# Mutating a minibinder against a pentapeptide repeat protein

The target was a pentapeptide repeat-containing protein from Eubacteriales.

Target sequence: MSAGKRCKLKLHQYNTNIFDEFRIKCNKCSGLCCTALYFSKYDGFPADKAAGIPCSYLDDCFRCSIHKELHSRHMKGCLAYDCCGAGQTVTSLYGDENWKSNPPIAQEVFDVFVKTYYLQQILWYMSEVLTLLPAKSLWAEADSCIKELHLLLKSTPQNILDFDMEVCRTKVNALLNKAWIMVKQQVGNPKDIAGKKDFMGHNFKKSRLNGCDFSSALLIAANLEECDLTGCNFLGADMRDTNIQNADLSESIFLTQGQINAAKGNLNTRIPGHLIRPSEWD

Starting binder: MLKEELKELLNKIISAESQEDFSESSEELEDFFDEIKEQSKEEARELFRVFFDVYKKFKSEELKNTLGFNQFKALRAFFSEFVYLLYR

Predicted starting complex, target first:
Amino acid sequence: MSAGKRCKLKLHQYNTNIFDEFRIKCNKCSGLCCTALYFSKYDGFPADKAAGIPCSYLDDCFRCSIHKELHSRHMKGCLAYDCCGAGQTVTSLYGDENWKSNPPIAQEVFDVFVKTYYLQQILWYMSEVLTLLPAKSLWAEADSCIKELHLLLKSTPQNILDFDMEVCRTKVNALLNKAWIMVKQQVGNPKDIAGKKDFMGHNFKKSRLNGCDFSSALLIAANLEECDLTGCNFLGADMRDTNIQNADLSESIFLTQGQINAAKGNLNTRIPGHLIRPSEWD
Amino acid sequence: MLKEELKELLNKIISAESQEDFSESSEELEDFFDEIKEQSKEEARELFRVFFDVYKKFKSEELKNTLGFNQFKALRAFFSEFVYLLYR
């Protein structure tokens, strides 16, 4: 009987090229988030900005004129926001037209952008399900959802606007919950927080939180420093200013790039392999 | 009085039916943020309970269109202010 090395529980098996479509390409975008979205200076944007009005720093080429200064200006909202590839997707869908060159279509473009953002998030989560070893029985269903949504996003703006998000969200949430249960079953003695969701400012430092359900949790300013977060579910959690320094999220599930960008990590923070480490952590 | 002002403002934000109505209420939101920054932690906790009840119920509206999404972003900005007041 061989003595096995003690190994960290492995929940993901990555094919990292399936996540390429979600990498933001702002140089191929007509500045959609900088125009369509309401900005508040209290949420880390340069100034208060009404929805539908372009940010004053968005230039005529759809580039941010202060992009290189975002970190030194402490523009946490701009640095954290990640459209999951919706900006370039919608821009490509409209070809040579955009909200600036054809003002009458602007509101339609913005509505398509918001729907596409949520469709891209659904695709992101379904793509993660395809990496989850405990959820292999769900891979065919996740793949079917991905194919359906890819066809929708290649179709027309009107098809995207008419798409029934509520029916889709209900089916997707059920699948994500099944995947979560299968992941939790792999965690020995999973941490039970008894359905609590409000952890604003809570100090978990160095706690064993393996298998904890943080879905939809308020983790704003919570301290997860030095925590082992293997098998933790972060679906829909608010992670603004969450301290994840020295924490191990490498086998956490249902994290988005926006959540990671909004959290406070460092050199030693480990994140899932399909996410990109924020440069300011180094 | 601030609780009632917050309730009225939140109702204006979530009940906006046009970008113009939302723009008006978002300006009032910005003014309200300036007013509450002087509050004690104790007053901020009371305002947070009022806010949180609205916030947790509003989720489905963000999926409909730009208006719903931006209404949700305005609510998220309140969270940023409450984080400052409660934990700064």

Every structure and outcome here reflects how a prediction model saw the interface, and none was measured in a lab.

## Trial 1: Position 69

Mutating the binder's phenylalanine 69 to leucine was predicted to impair binding. From helix 4, the ring had rested against the target's Leu37, Val114, Tyr117 and Tyr118. Leucine kept the aliphatic partners but lost the tyrosines, suggesting that this patch prefers a flat, aromatic side chain.

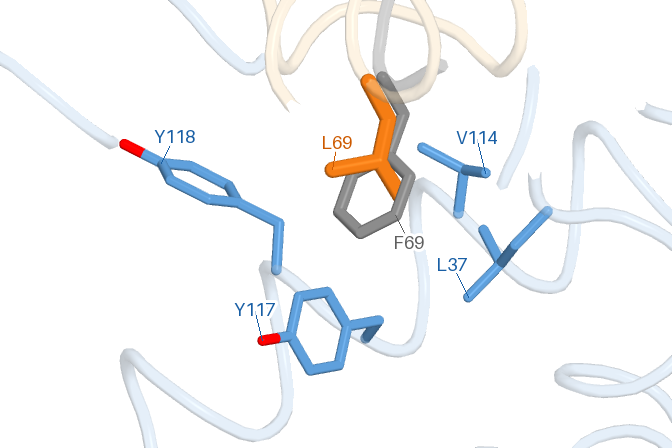
Phenylalanine 69 (gray) to leucine (orange), with target Leu37, Val114, Tyr117 and Tyr118 in blue. The close-ups each come from a single predicted structure, whose polar contacts are dashed; the text counts only contacts that most of the models share.

## Trial 2: Position 73

With lysine 73 changed to arginine in helix 4, the modelled interaction became much stronger. Lysine had lain against the target's Leu37 and Tyr38. Arginine stayed against Leu37 and hydrogen-bonded to the Tyr38 backbone, probably because its broad guanidinium group offers donors in more directions. This design became the parent.

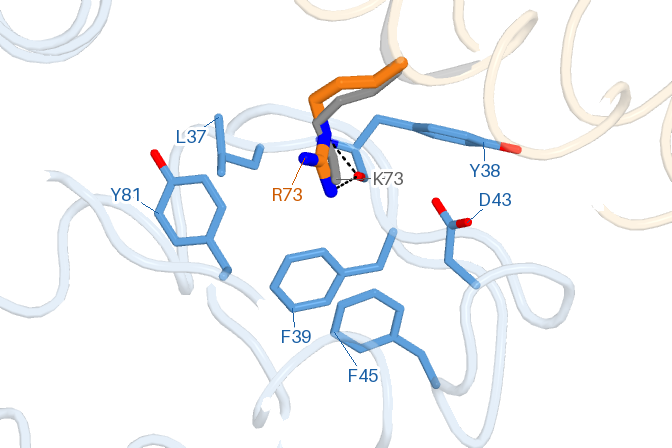
Lysine 73 to arginine, among target Leu37, Tyr38, Phe39, Asp43, Phe45 and Tyr81.

## Trial 3: Position 34

Changing aspartate 34 to leucine gave a design inferior to the new parent by the score. The aspartate, in helix 2, had hydrogen-bonded to the target's Tyr42. Leucine's side chain cannot do that and found no lasting partner, so a polar group seemed better suited here.

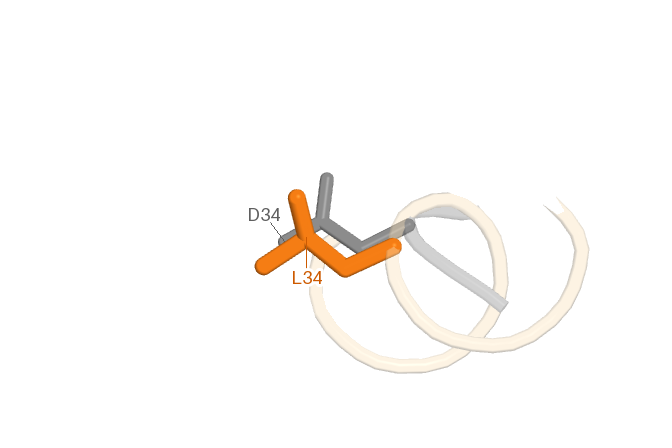
Aspartate 34 to leucine, with the parent overlaid on the new pose and no target residue near enough to draw.

## Trial 4: Position 81

Shortening glutamate 81 to aspartate greatly weakened the modelled interaction. Glutamate had leaned from helix 4 onto the target's Tyr42, which aspartate only grazed. The charge was unchanged, so the loss of reach was the likely cause.

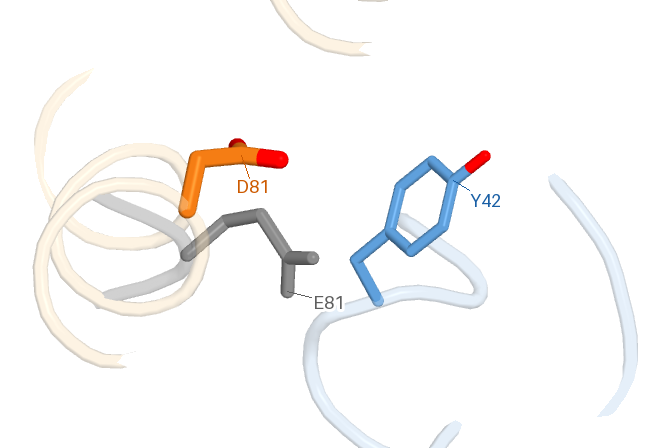
Glutamate 81 to aspartate, beside target Tyr42.

## Trial 5: Positions 33 and 56

Together, phenylalanine 33 to valine and lysine 56 to alanine were predicted to impair binding severely. In helix 2, valine still met the target's Tyr42, though it offers less surface than a ring. Position 56, in helix 3, had no consistent target contact before or after. The contacts did not explain so large a drop, and neither mutation was isolated.

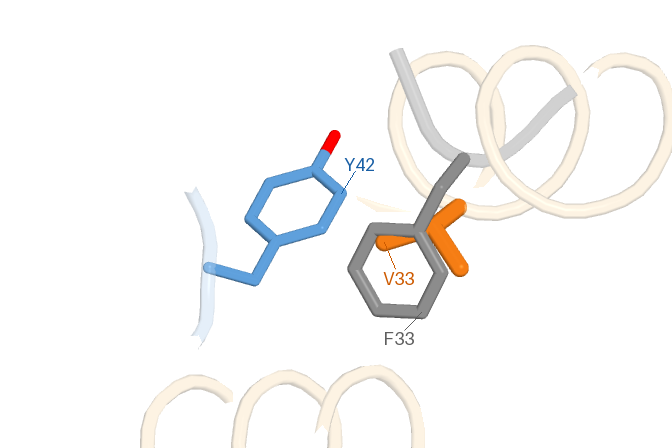
Phenylalanine 33 to valine, beside target Tyr42.

## Trial 6: Position 78

The mutation of phenylalanine 78 to tyrosine was far inferior by the score. This helix 4 ring remained against the target's Tyr42 and even gained a hydrogen bond to Tyr38. Elsewhere, binder Ser26 left target Tyr38, and binder Arg88 lost its salt bridge to target Asp241. Fitting in the hydroxyl may have cost more than the new bond returned.

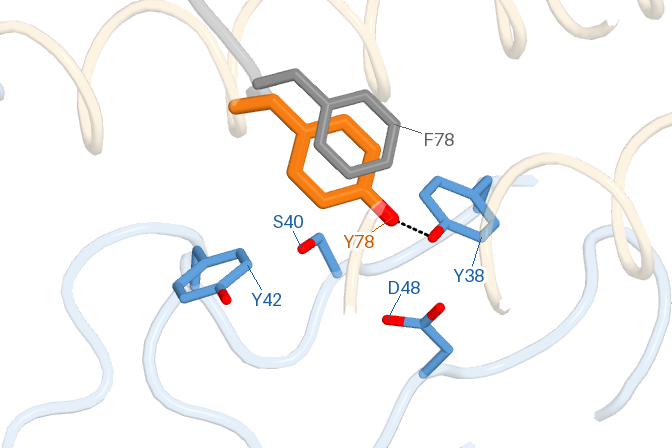
Phenylalanine 78 to tyrosine, with target Tyr38, Ser40, Tyr42 and Asp48.

## Trial 7: Position 74

Enlarging alanine 74 to arginine made the modelled interaction much weaker. Both residues touched the target's Tyr38 from helix 4, but with arginine present, the binder's Phe22 and Ser26 lost that tyrosine, and binder Glu30 came away from target Tyr42. The long side chain plausibly crowded helix 2 off this target loop.

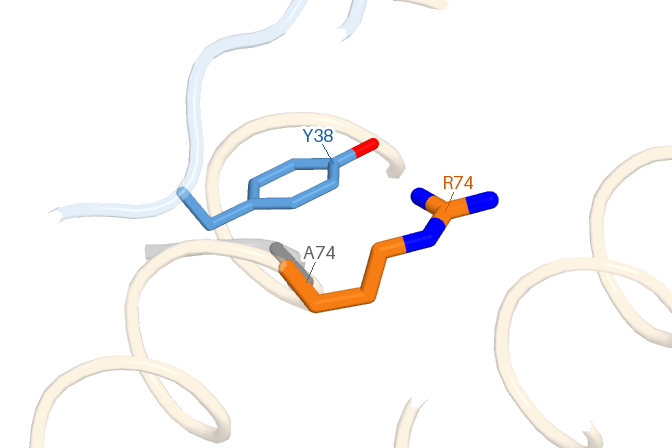
Alanine 74 to arginine, next to target Tyr38.

## Trial 8: Positions 33 and 88

Pairing phenylalanine 33 to lysine with arginine 88 to lysine was predicted to impair binding. Binder Lys33 kept contact with the target's Tyr42 and added a hydrogen bond to Ser40. At the binder's C-terminus, Arg88 had formed a salt bridge with target Asp241, whereas Lys88 had no settled partner. Either mutation could have been responsible.

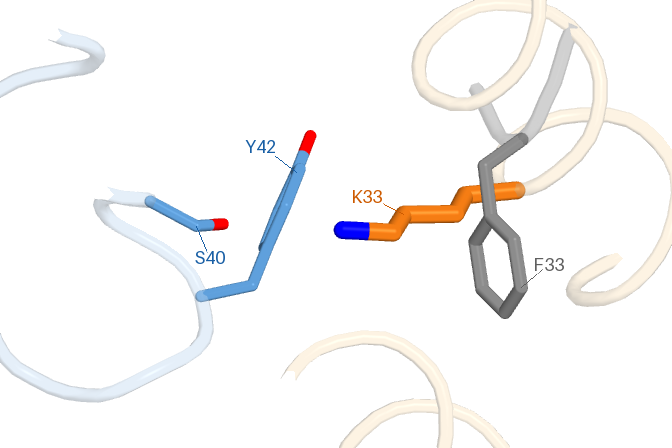
Phenylalanine 33 to lysine, with target Ser40 and Tyr42.

## Trial 9: Positions 81 and 87

The modelled interaction weakened when glutamate 81 to leucine was combined with tyrosine 87 to glutamate, both in helix 4. Leucine preserved the contact with the target's Tyr42, but binder Glu87 gave up the tyrosine's contact with target Met200. A carboxylate is a poor match for methionine, although this trial could not separate the two effects.

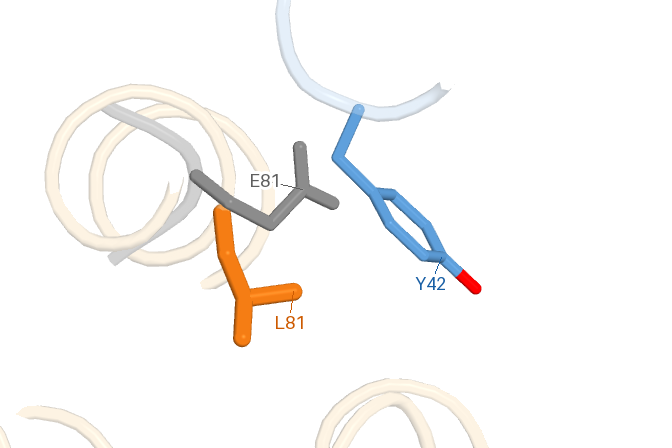
Glutamate 81 to leucine, beside target Tyr42.

## Trial 10: Positions 22 and 33

A design carrying phenylalanine 22 to tyrosine and phenylalanine 33 to tyrosine, both in helix 2, was far inferior by the score. Binder Tyr22 still lay against target Tyr38, but position 33 lost target Tyr42. Farther off, binder Thr66 lost its contact with target Phe110 and its backbone hydrogen bond to Asp111. One or both hydroxyls may have shifted how the binder sat.

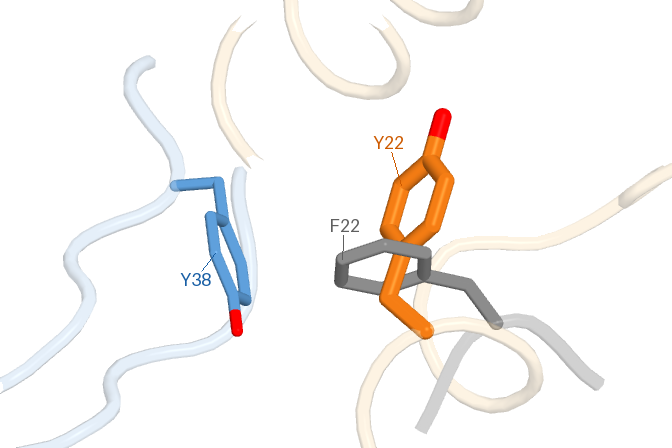
Phenylalanine 22 to tyrosine near target Tyr38, with the parent overlaid on the new pose.

## Trial 11: Positions 33 and 79

Phenylalanine 33 to isoleucine, made alongside phenylalanine 79 to glutamate, was predicted to impair binding greatly. Isoleucine retained the target's Tyr42. In helix 4, Phe79 had nestled among the target's Met200, Leu218 and Ile220. Glutamate kept only Ile220 and formed a salt bridge with target Arg240, but sat near the like-charged Asp238. Putting charge on a hydrophobic patch probably hurt, though isoleucine may have contributed.

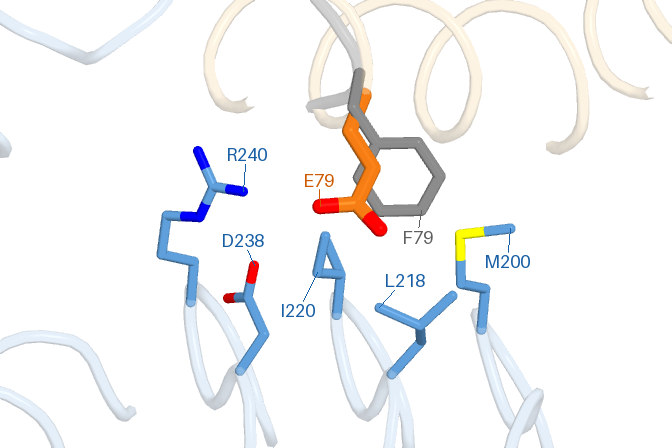
Phenylalanine 79 to glutamate, with target Met200, Leu218, Ile220, Asp238 and Arg240.

## Trial 12: Position 55

Converting tyrosine 55 to phenylalanine in helix 3 weakened the modelled interaction. Tyrosine had merely brushed the target's Arg240, and phenylalanine made no persistent contact. The effect may have been indirect, since binder Phe52 and Phe79 lost target Met200, and binder Tyr84 lost target Ile220.

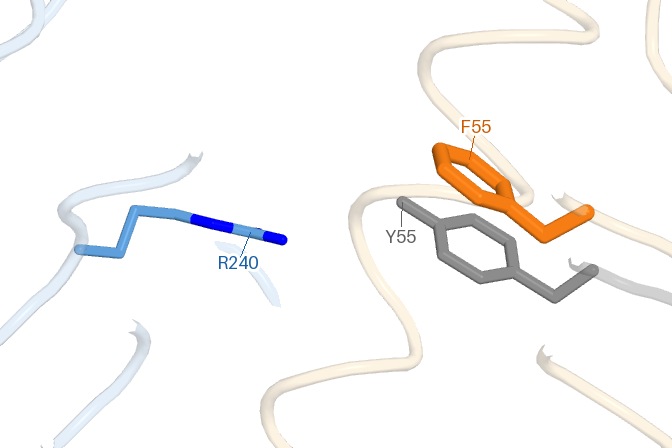
Tyrosine 55 to phenylalanine, near target Arg240.

## Trial 13: Positions 66 and 88

Threonine 66 to valine, together with arginine 88 to glutamine, was predicted to improve binding. Early in helix 4, valine gave up threonine's side-chain hydrogen bonds to the target's Gln107 and Asp111. It kept the backbone bond to Asp111, stayed against Phe110 and Val114, and added Ala36, a nonpolar setting that may suit it. Binder Gln88 had no stable contact, losing the salt bridge to target Asp241 but also escaping possible repulsion from target Lys264. Neither mutation could be credited alone, and both passed into the new parent.

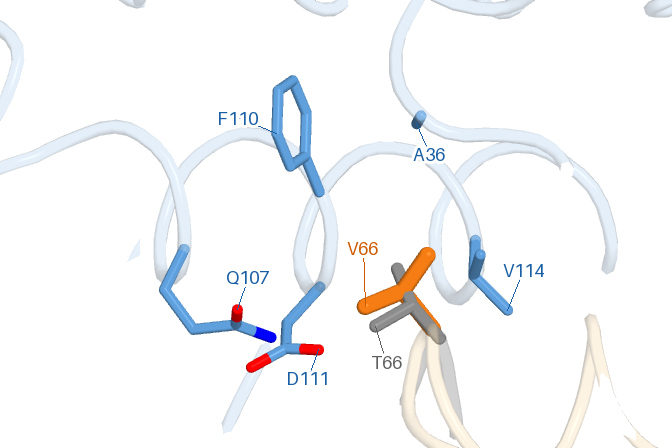
Threonine 66 to valine, with target Ala36, Gln107, Phe110, Asp111 and Val114.

## Trial 14: Position 64

Changing lysine 64 to tyrosine left the modelled interaction about the same. In the loop before helix 4, lysine had touched the target's Met165. Tyrosine kept that contact, reached target Tyr118 and hydrogen-bonded to Glu166. The added contacts brought no clear benefit, and the parent was retained.

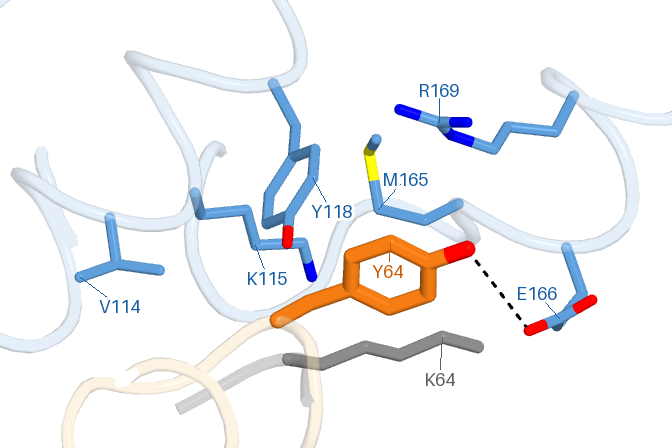
Lysine 64 to tyrosine, with target residues including Tyr118, Met165 and Glu166.

## Trial 15: Position 69

By the score, phenylalanine 69 to histidine was roughly level with the parent, and it was not kept. Histidine lost the target's Leu37 but held Val114, Tyr117 and Tyr118, adding a hydrogen bond to Tyr118. Set beside the earlier leucine, this suggested that a ring reaching the tyrosines mattered more than hydrophobicity alone.

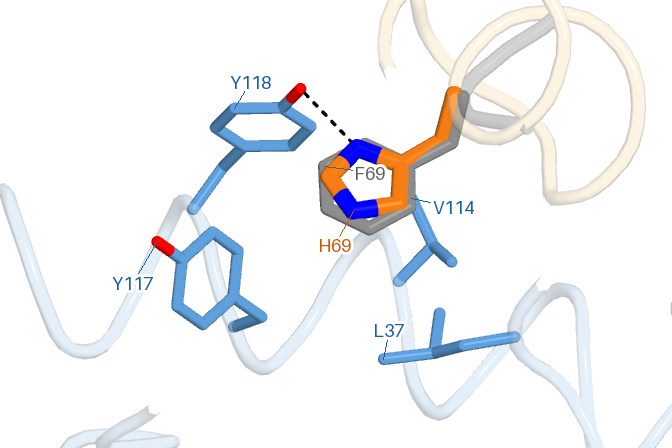
Phenylalanine 69 to histidine, with target Leu37, Val114, Tyr117 and Tyr118.

## The final design and what the target wants

The best design came from trial 13 and was far superior to the start by the score, with a confidently predicted interface. It carried lysine 73 to arginine, threonine 66 to valine and arginine 88 to glutamine.

Final binder: MLKEELKELLNKIISAESQEDFSESSEELEDFFDEIKEQSKEEARELFRVFFDVYKKFKSEELKNVLGFNQFRALRAFFSEFVYLLYQ

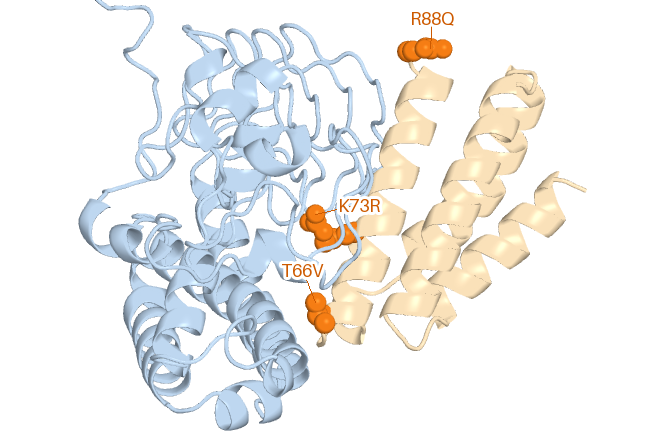
The final complex, with the target pale blue, the binder pale orange and the mutated side chains as orange spheres.

Along the target loop from Leu37 to Tyr42, the predictions favored a binder with arginine at 73 to bond to the backbone, a small residue at 74, phenylalanine at 78, glutamate's reach at 81 and a hydrogen-bonding aspartate at 34. Against the target helix bearing Val114 and Tyr118, they favored an aromatic ring at 69. They also preferred tyrosine to phenylalanine at 55.

Less certainly, because the evidence came from paired mutations, they favored phenylalanine at 33, valine at 66, a neutral residue at 88, and aromatic side chains at 79 and 87 over the target's hydrophobic patch around Met200. They argued against bulk at 74, a hydroxyl at 78, shortening at 81 and, probably, negative charge on that patch.